# Editing a nanobody against an InsH transposase domain

We start with a nanobody of 117 residues, sitting against a largely helical patch on a bacterial transposase InsH N-terminal domain-containing protein.

The target: MRGSKNRQSAMFYAIRTEHFVPADHPLRPIKKMVDAELARLNDRFNAAYSNIGRPSVPPEHLIKATLLQALYSIRSERKLCEDIAADMRLRWFLDMKPDDPVFDHSTFTKNRDRFHEHGLM

The starting nanobody: EVQLVESGGGLVQTGGSLRLSCTASGSIFNIAVMGWYRQVPGTQYELVAGILLGVMIYYEDSVKGRFTISRDNAKNTLYLQMNSLKPEDTGMYYCAGVKRGTLRSSWGQGTQVTVSS

Predicted complex (target, then binder):
């Protein structure tokens, strides 16, 4: 009754997305810069929410995903979502767990347009 | 390949000012991140200031209020205006950039900044 090699060990092992990001990866300094700026913008986000309500996707998430699209010159929101789903380094940048669902590309576009209209991006 | 060339380093007294320049070989629109790093020999590189996508500016806490990063898109040049210089600002200053799309990094040769007491 010997099963396949120990899949239980993989489930017991905590997987962090940061494990997949080399120490010299160019996203590391970029994430530092972005996270610092998002922390400084927190009061503006809170003020905008009291006027228009909280969006279904966190503004930090939208801003970071938009930055990934610009950084990698990704041609479409659909391709962006596909790349995030497949790449642990992009999930790390977005502070996503390996099993978090990726937002739908149409939802991403709608929320991004809302933020443009309110000057948040 | 993007080439970066720094200039403007030198010897200056405490309280003095220097302006560093970094010229890119191509359009800096194609460079997603440009920034300044410094290193005192025997230490790790420290990110001093950076510009992300031409709009988001970052400063290390130790230089806030004294250093100003800017760029001139027409000249493909990044600047670091360093005011109120202190001896602890002494080091080799490098311009670095990350290209859009590939995210390949490029570094300049460095320019020495020495602040005397």
């Amino acid at each position: 009754m010997r099963g396949s090699k120990n899949r239980q060990s993989a489930m017991f092992y905590a997987i962090r997305t940061e494990h997949f990001v080399p120490a010299d990866h160019p996203l590391r300094p970029i994430k530092k810069m972005v996270d610092a700026e998002l922390a400084r913008l927190n009061d503006r986000f809170n003020a905008a929410y009291s006027n228009i309500g909280r969006p279904s996707v966190p503004p930090e998430h939208l801003i970071k995903a938009t930055l990934l699209q610009a950084l990698y010159s990704i041609r479409s929101e659909r391709k962006l979502c596909e790349d995030i789903a497949a790449d642990m380094r992009l999930r790390w940048f977005l502070d996503m767990k390996p099993d978090d669902p990726v937002f739908d590309h149409s939802t991403f576009t709608k929320n991004r347009d809302r933020f443009h209209e309110h000057g948040l991006m | 390949e993007v080439q970066l060339v720094e200039s403007g380093g030198g010897l200056v007294q405490t309280g003095g000012s220097l302006r560093l320049s970094c010229t890119a070989s191509g359009s800096i629109f194609n460079i997603a991140v440009m920034g300044w790093y410094r290193q005192v020999p025997g230490t790790q590189y420290e990110l001093v200031a950076g510009i992300l996508l031409g709009v988001m500016i970052y400063y290390e806490d130790s230089v806030k209020g004294r250093f100003t990063i800017s760029r001139d898109n027409a000249k493909n040049t990044l600047y670091l205006q360093m005011n109120s210089l202190k001896p602890e600002d002494t080091g080799m200053y490098y311009c670095a950039g990350v290209k859009r799309g590939t995210l390949r990094s490029s570094w300049g040769q460095g320019t020495q900044v020495t602040v005397s007491s």

Numbering runs sequentially along each chain, with no antibody scheme. Every structure and binding outcome here is a computational estimate, and none has been measured.

Look first at CDR3. The binder's L103 nestles among target P26, L27, L71 and Y72, and its V98 rests on P26. Its R100 hydrogen-bonds to the backbone of target A70, while its G101 makes a backbone-to-backbone hydrogen bond with L71.

In CDR2, L52 meets target I30 and L67, L53 meets A70 and L71, M56 meets V34 and E37, and Y58 lies across M33 and A36. The binder's V33, in CDR1, touches target I30 and M33. From the framework, L47 reaches M33 and E60 forms a salt bridge with target K32.

Each trial edits the best design so far, which we call the parent.

## Trial 1: Y58L/R100V/L103M

We change the binder's Y58, which covers target M33 and A36, its R100, bonded to A70, and its L103, in the pocket around L71. The short version for Y58L/R100V/L103M: likely worse binding.

M103 keeps the leucine's neighbors, L58 touches target K32 and M33, and V100 only grazes A70, L71 and S73. Binder L53 also loses L71. The shorter side chains at 58 and 100 may cover too little, but we cannot separate the edits. The parent stays.

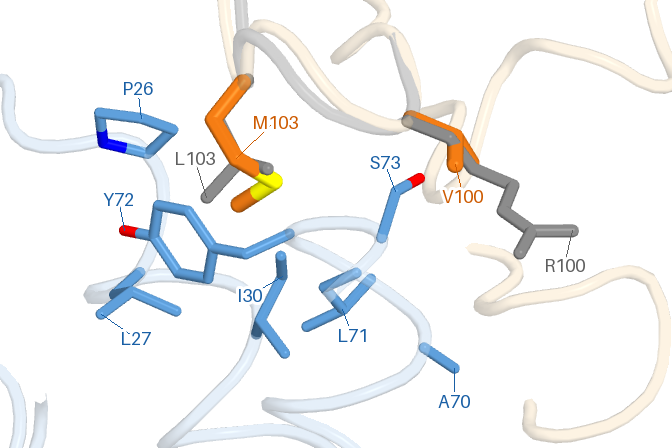
L103M and R100V near target P26, L27, A70, L71 and Y72, with old side chains gray, new ones orange and target residues blue. Throughout, dashed lines are the polar contacts of just the one model drawn; the description keeps to bonds found in a majority of the models.

## Trial 2: L53W/Y58T/G101T

Binder L53 rests on target A70 and L71, Y58 rests on M33 and A36, and G101 bonds to the backbone of L71. With L53W/Y58T/G101T, we get a much worse binder, by prediction.

No reliable pose emerges, so we have no new contacts to read. Trading a broad ring for a small threonine could be costly, though any of the edits might be responsible.

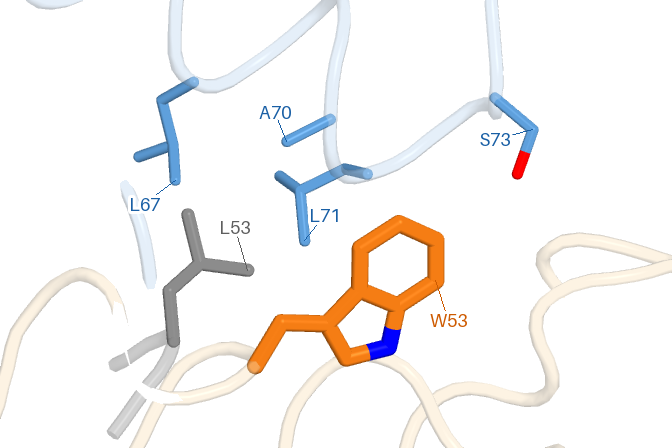
L53W beside target L67, A70, L71 and S73.

## Trial 3: L103K

Now we edit only the binder's L103, surrounded by target P26, L27, L71 and Y72. Introduced into the binder, L103K gives a predicted affinity that is severely compromised.

The complex has no dependable arrangement. Lysine ends in a charge, and stripping water from that charge to enter a hydrophobic pocket is probably too expensive.

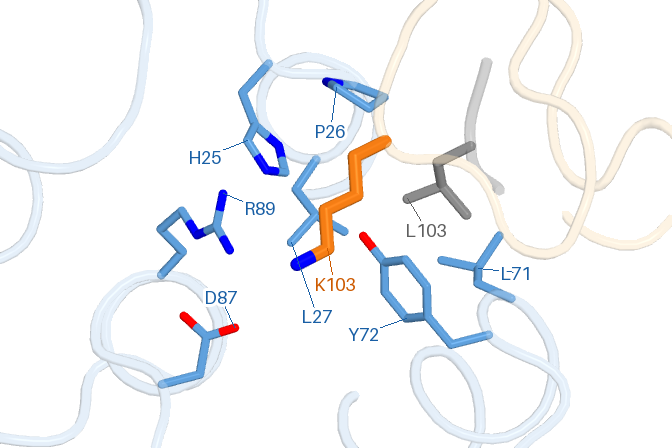
L103K with target P26, L27, L71, Y72, D87 and R89.

## Trial 4: I57L

The binder's I57, in CDR2, just brushes target E37. The short version for I57L: likely no change in binding.

L57 has no consistent partner, and binder R100 loses its hydrogen bond to A70. Position 57 seems too peripheral for this swap to matter. We keep the parent.

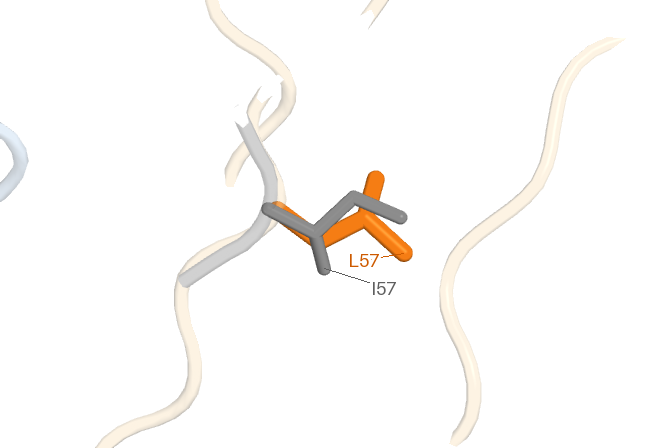
I57L, with no target residue near enough to draw.

## Trial 5: I57T/Y58R/G101I

We edit binder I57 at the edge of target E37, Y58 over M33 and A36, and G101 against L71. The prediction for I57T/Y58R/G101I: a far worse binder.

We get no trustworthy pose. Arginine would bring a positive charge near target K32, and branched isoleucine could strain the CDR3 backbone, but neither idea is tested separately.

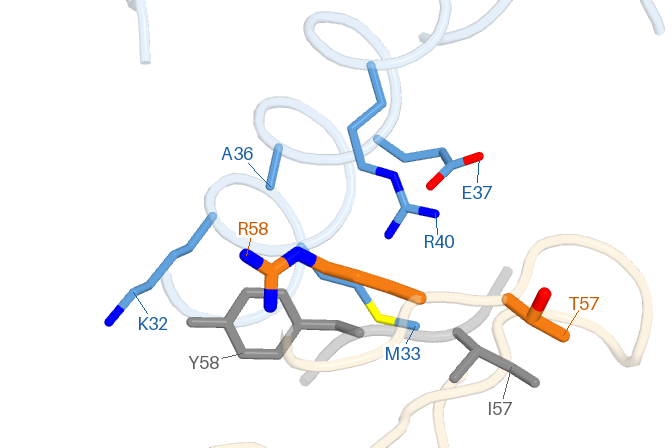
Y58R and I57T near target K32, M33, A36, E37 and R40.

## Trial 6: I51L/L52W/Y58W

These edits all fall in CDR2, where I51 skims target M33, L52 contacts I30 and L67, and Y58 covers M33 and A36. Together, I51L/L52W/Y58W give a computed affinity that is sharply reduced.

The binder finds no convincing placement. A tryptophan might overfill the space that L52 occupies between the target's helices, although this combination cannot tell us.

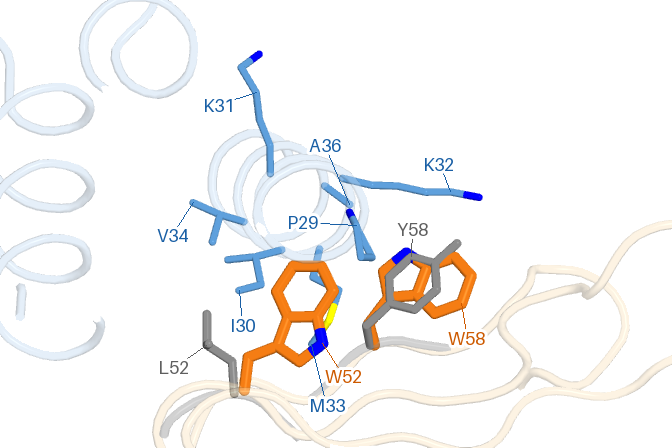
L52W and Y58W overlaid on the parent's pose, near target I30, K32, M33, V34 and A36.

## Trial 7: A32K/G50A/L52N

The binder's A32, in CDR1, lightly touches target L71. In CDR2, G50 grazes M33 and L52 sits against I30 and L67. The short version for A32K/G50A/L52N: likely much worse binding.

The pose is unresolved. We have put charged and polar groups beside a greasy surface and added bulk at 50, and any of these could hurt.

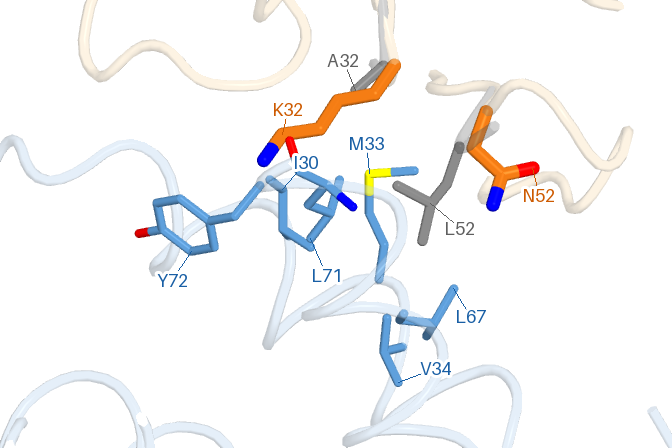
L52N and A32K overlaid on the parent's pose, near target I30, M33, L67 and L71.

## Trial 8: L103M

We return to binder L103, among target P26, L27, L71 and Y72, and try methionine alone. L103M: a better binder, as modelled.

The partners are the same, so the contacts alone do not explain the gain. Methionine is flexible like lysine but nonpolar like leucine, and it may fit the pocket more snugly. This also suggests that trial 1 suffered from its other edits. L103M joins the parent.

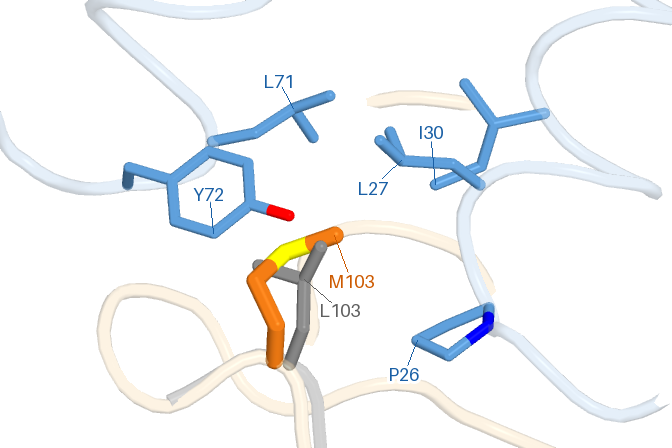
L103M among target P26, L27, I30, L71 and Y72.

## Trial 9: G50R

Binder G50 has no side chain and makes only glancing contact with target M33. Introduced here, G50R gives an expected affinity that is badly compromised.

No credible pose remains. The glycine may be leaving room for M33, room that a long, charged arginine would take away.

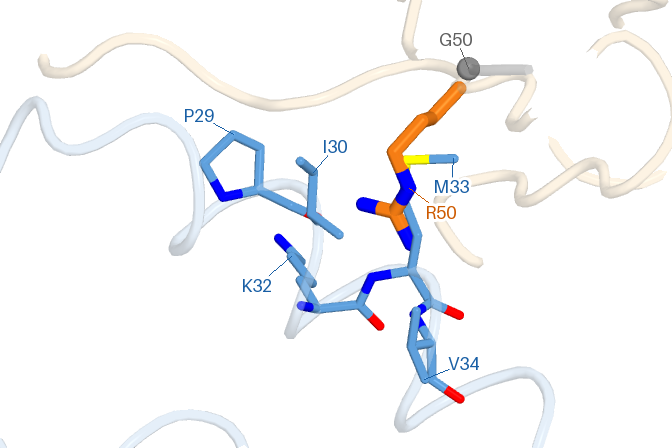
G50R overlaid on the parent's pose, near target P29, I30, K32, M33 and V34.

## Trial 10: L53W

In the current parent, binder L53 leans on target L71. The short version for L53W: likely about the same binding.

W53 spreads over target L67, A70 and L71, and binder R100 gains packing against A70, but binder L52 lets go of I30. Those shifts may cancel out. Tryptophan here therefore seems an unlikely sole cause of the drop in trial 2. The parent stays.

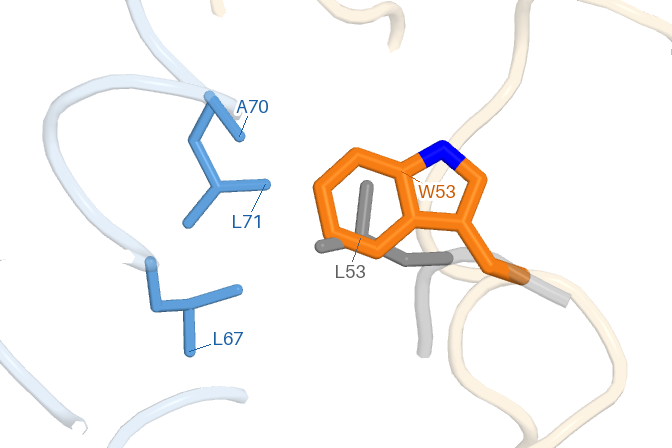
L53W against target L67, A70 and L71.

## Trial 11: G50N

Back at binder G50, next to target M33, we try asparagine. The forecast for G50N: a much worse binder.

Again the pose is unreliable. Asparagine is neutral and smaller than arginine, so charge alone cannot explain both results. Lack of space would fit both.

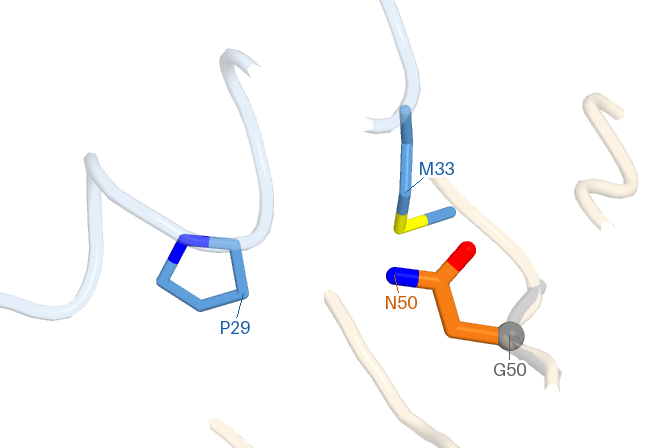
G50N overlaid on the parent's pose, beside target P29 and M33.

## Trial 12: R100Y

The binder's R100 offers a hydrogen bond to the backbone of target A70. Introduced into CDR3, R100Y gives a predicted affinity that is improved.

The hydrogen bond goes, and Y100 lies against target A70 and L71. A broad ring probably suits this nonpolar surface better than a charged arginine, and it reaches farther than the valine of trial 1. We carry R100Y forward.

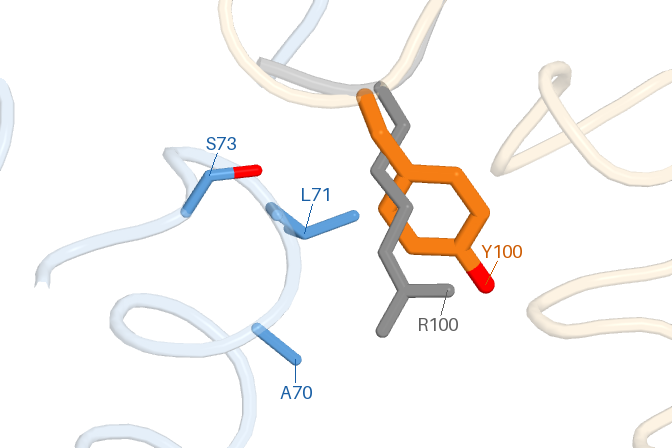
R100Y beside target A70, L71 and S73.

## Trial 13: Y58I

Binder Y58 now spans target K32, M33 and A36. The short version for Y58I: likely far worse binding.

We cannot place this variant with confidence. Isoleucine is hydrophobic, so that property alone appears insufficient, and the flat aromatic face may be what matters. That would also fit the losses in trials 1, 2 and 5, which all removed the ring.

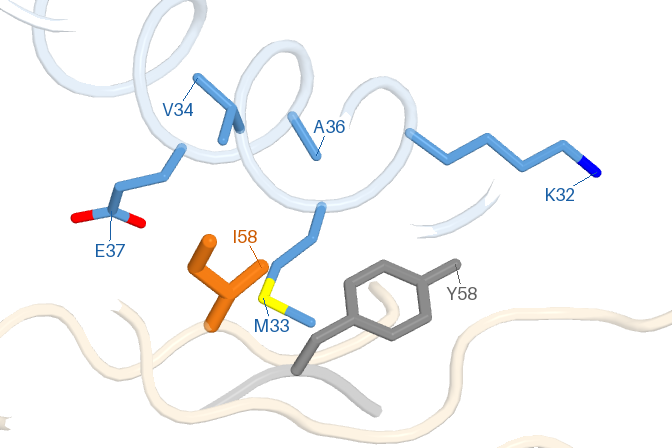
Y58I near target K32, M33, V34, A36 and E37.

## Trial 14: G50S/Y58W/Y100F

We edit binder G50 beside target M33, Y58 across K32, M33 and A36, and Y100 on A70 and L71. G50S/Y58W/Y100F: a worse binder, according to the computation.

F100 keeps the tyrosine's partners, W58 holds K32 and M33 without A36, and S50 presses on M33. Target M33 gains binder L52 but loses binder V33 and L47, and the salt bridge from binder E60 disappears. Packing around M33 seems disturbed, though we cannot say by which edit.

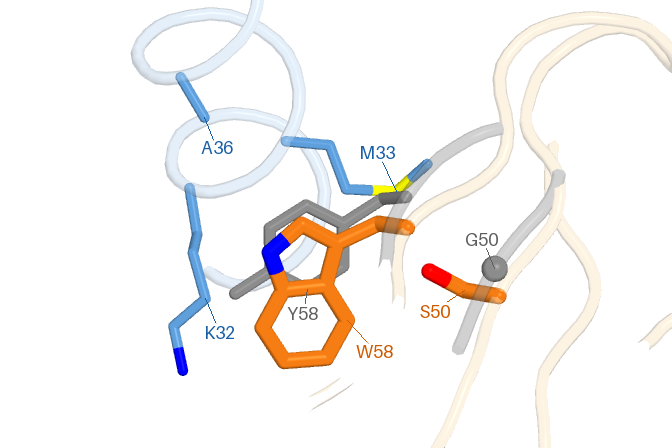
Y58W and G50S beside target K32, M33 and A36.

## Trial 15: V33A/V98I/S105T

The binder's V33 touches target I30 and M33. In CDR3, V98 contacts P26 and S105 barely reaches it. Together, V33A/V98I/S105T give a modelled affinity that is improved.

Binder A33 keeps only I30, I98 reaches both P26 and I30, and T105 stays marginal. Binder M56 loses target M33, and the E60 salt bridge to target K32 is lost too. Shrinking one side chain while lengthening another may improve the fit around I30, but no edit can take the credit alone. All three enter the parent.

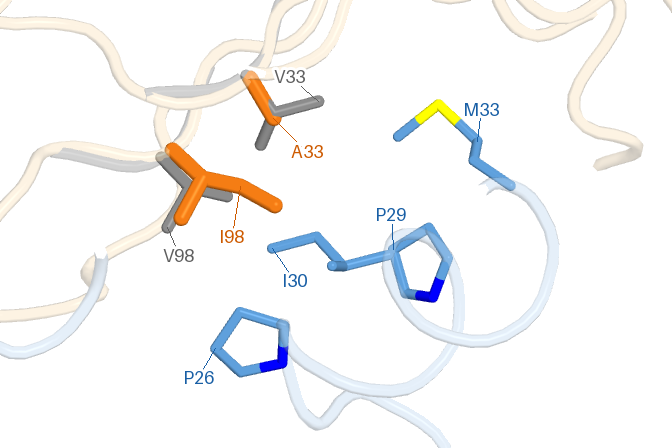
V33A and V98I around target P26, P29, I30 and M33.

## Trial 16: Y58W

Now we try tryptophan alone in place of binder Y58, over target K32, M33 and A36. The short version for Y58W: likely no real change in binding.

W58 retains K32 and M33 and gives up A36. Another aromatic ring apparently does the job that isoleucine could not. We keep tyrosine.

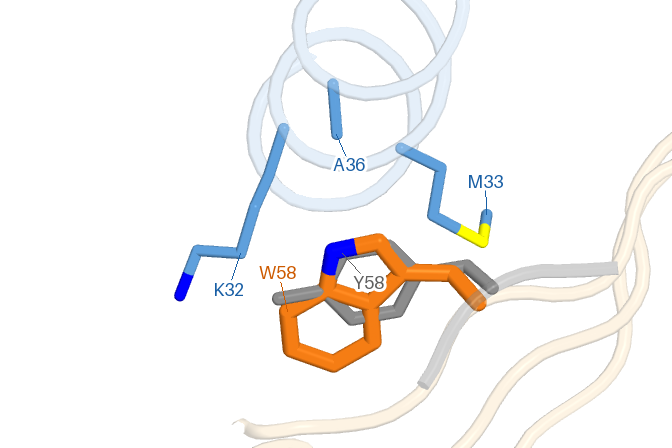
Y58W against target K32, M33 and A36.

## Trial 17: G50S

We also try serine alone at binder G50, which still just skims target M33. The prediction for G50S: a worse binder.

S50 sits against M33, so an added contact need not be a gain. Even this small polar side chain probably crowds the methionine, if less than asparagine or arginine would. It may also account for the loss in trial 14. Glycine stays.

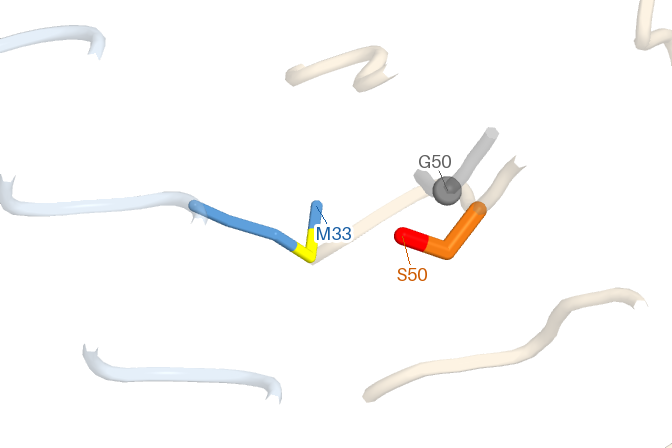
G50S next to target M33.

## Trial 18: G101R

Binder G101 holds target L71 through a hydrogen bond between backbones. Introduced into the binder, G101R gives an expected affinity that is essentially conserved.

That bond survives, and the arginine also touches target S73. The backbone seems to do the work here, so glycine is not required. The branched threonine and isoleucine came only with other edits, leaving their effects unknown. The parent stays.

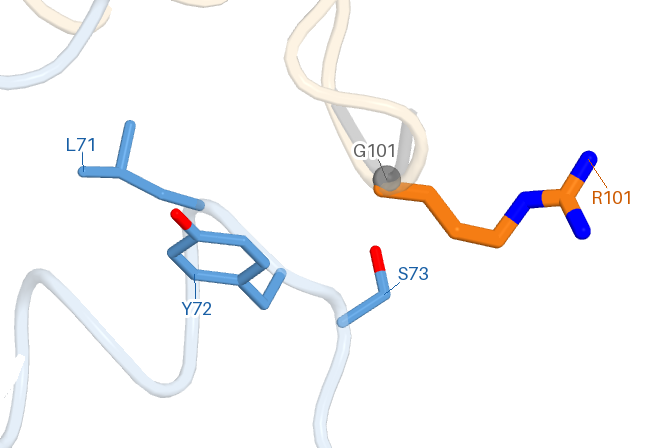
G101R beside target L71, Y72 and S73.

## Trial 19: Y58L/I98P/Y100K

Binder Y58 covers target K32, M33 and A36, I98 meets P26 and I30, and Y100 rests on A70 and L71. The short version for Y58L/I98P/Y100K: likely much worse binding.

No dependable pose is found. Both rings are gone and proline constrains the CDR3 backbone, so there are several plausible causes. We keep the parent.

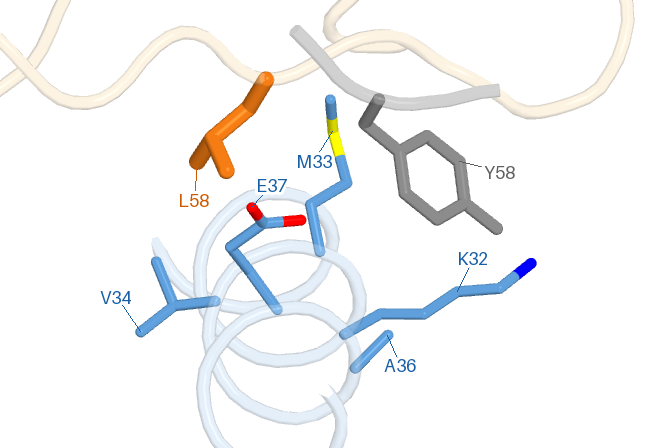
Y58L near target K32, M33, V34, A36 and E37.

## What this target wants

The best design comes from trial 15 and carries V33A/V98I/R100Y/L103M/S105T. It is predicted to bind far better than the start, with moderate confidence in the modelled interface.

Its sequence: EVQLVESGGGLVQTGGSLRLSCTASGSIFNIAAMGWYRQVPGTQYELVAGILLGVMIYYEDSVKGRFTISRDNAKNTLYLQMNSLKPEDTGMYYCAGIKYGTMRTSWGQGTQVTVSS

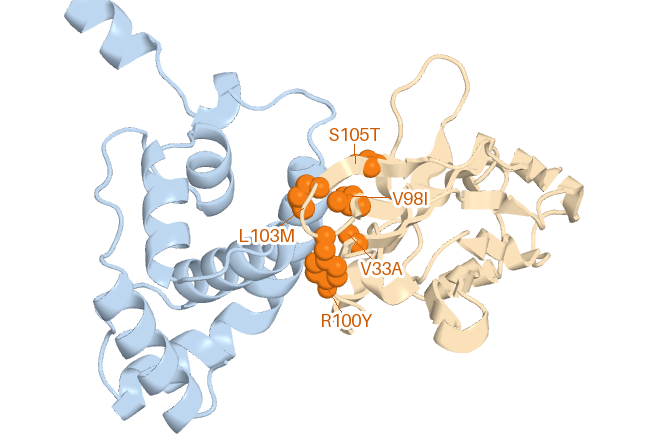
The whole final complex, with the target pale blue, the binder pale orange and side chains that differ from the start as orange spheres.

The predictions favor close, mostly nonpolar packing. In the binder's CDR3, they prefer methionine at 103 for the pocket of target P26, L27, L71 and Y72, and tyrosine at 100 over A70 and L71. Position 101 keeps its backbone hydrogen bond to L71 with either glycine or arginine. Around target P26 and I30, binder I98, A33 and T105 are favored as a set.

In CDR2, the predictions favor an aromatic ring at 58, tyrosine or tryptophan, over target K32 and M33, with glycine at 50 apparently leaving space for that methionine. Binder L47, L52 and M56 complete the hydrophobic surface, though none was tested alone. Position 53 accepts leucine or tryptophan, and the binder's E60 salt bridge appears dispensable.

What the predictions warn against is a charge in the pocket at 103, losing the ring at 58, and adding a side chain at 50.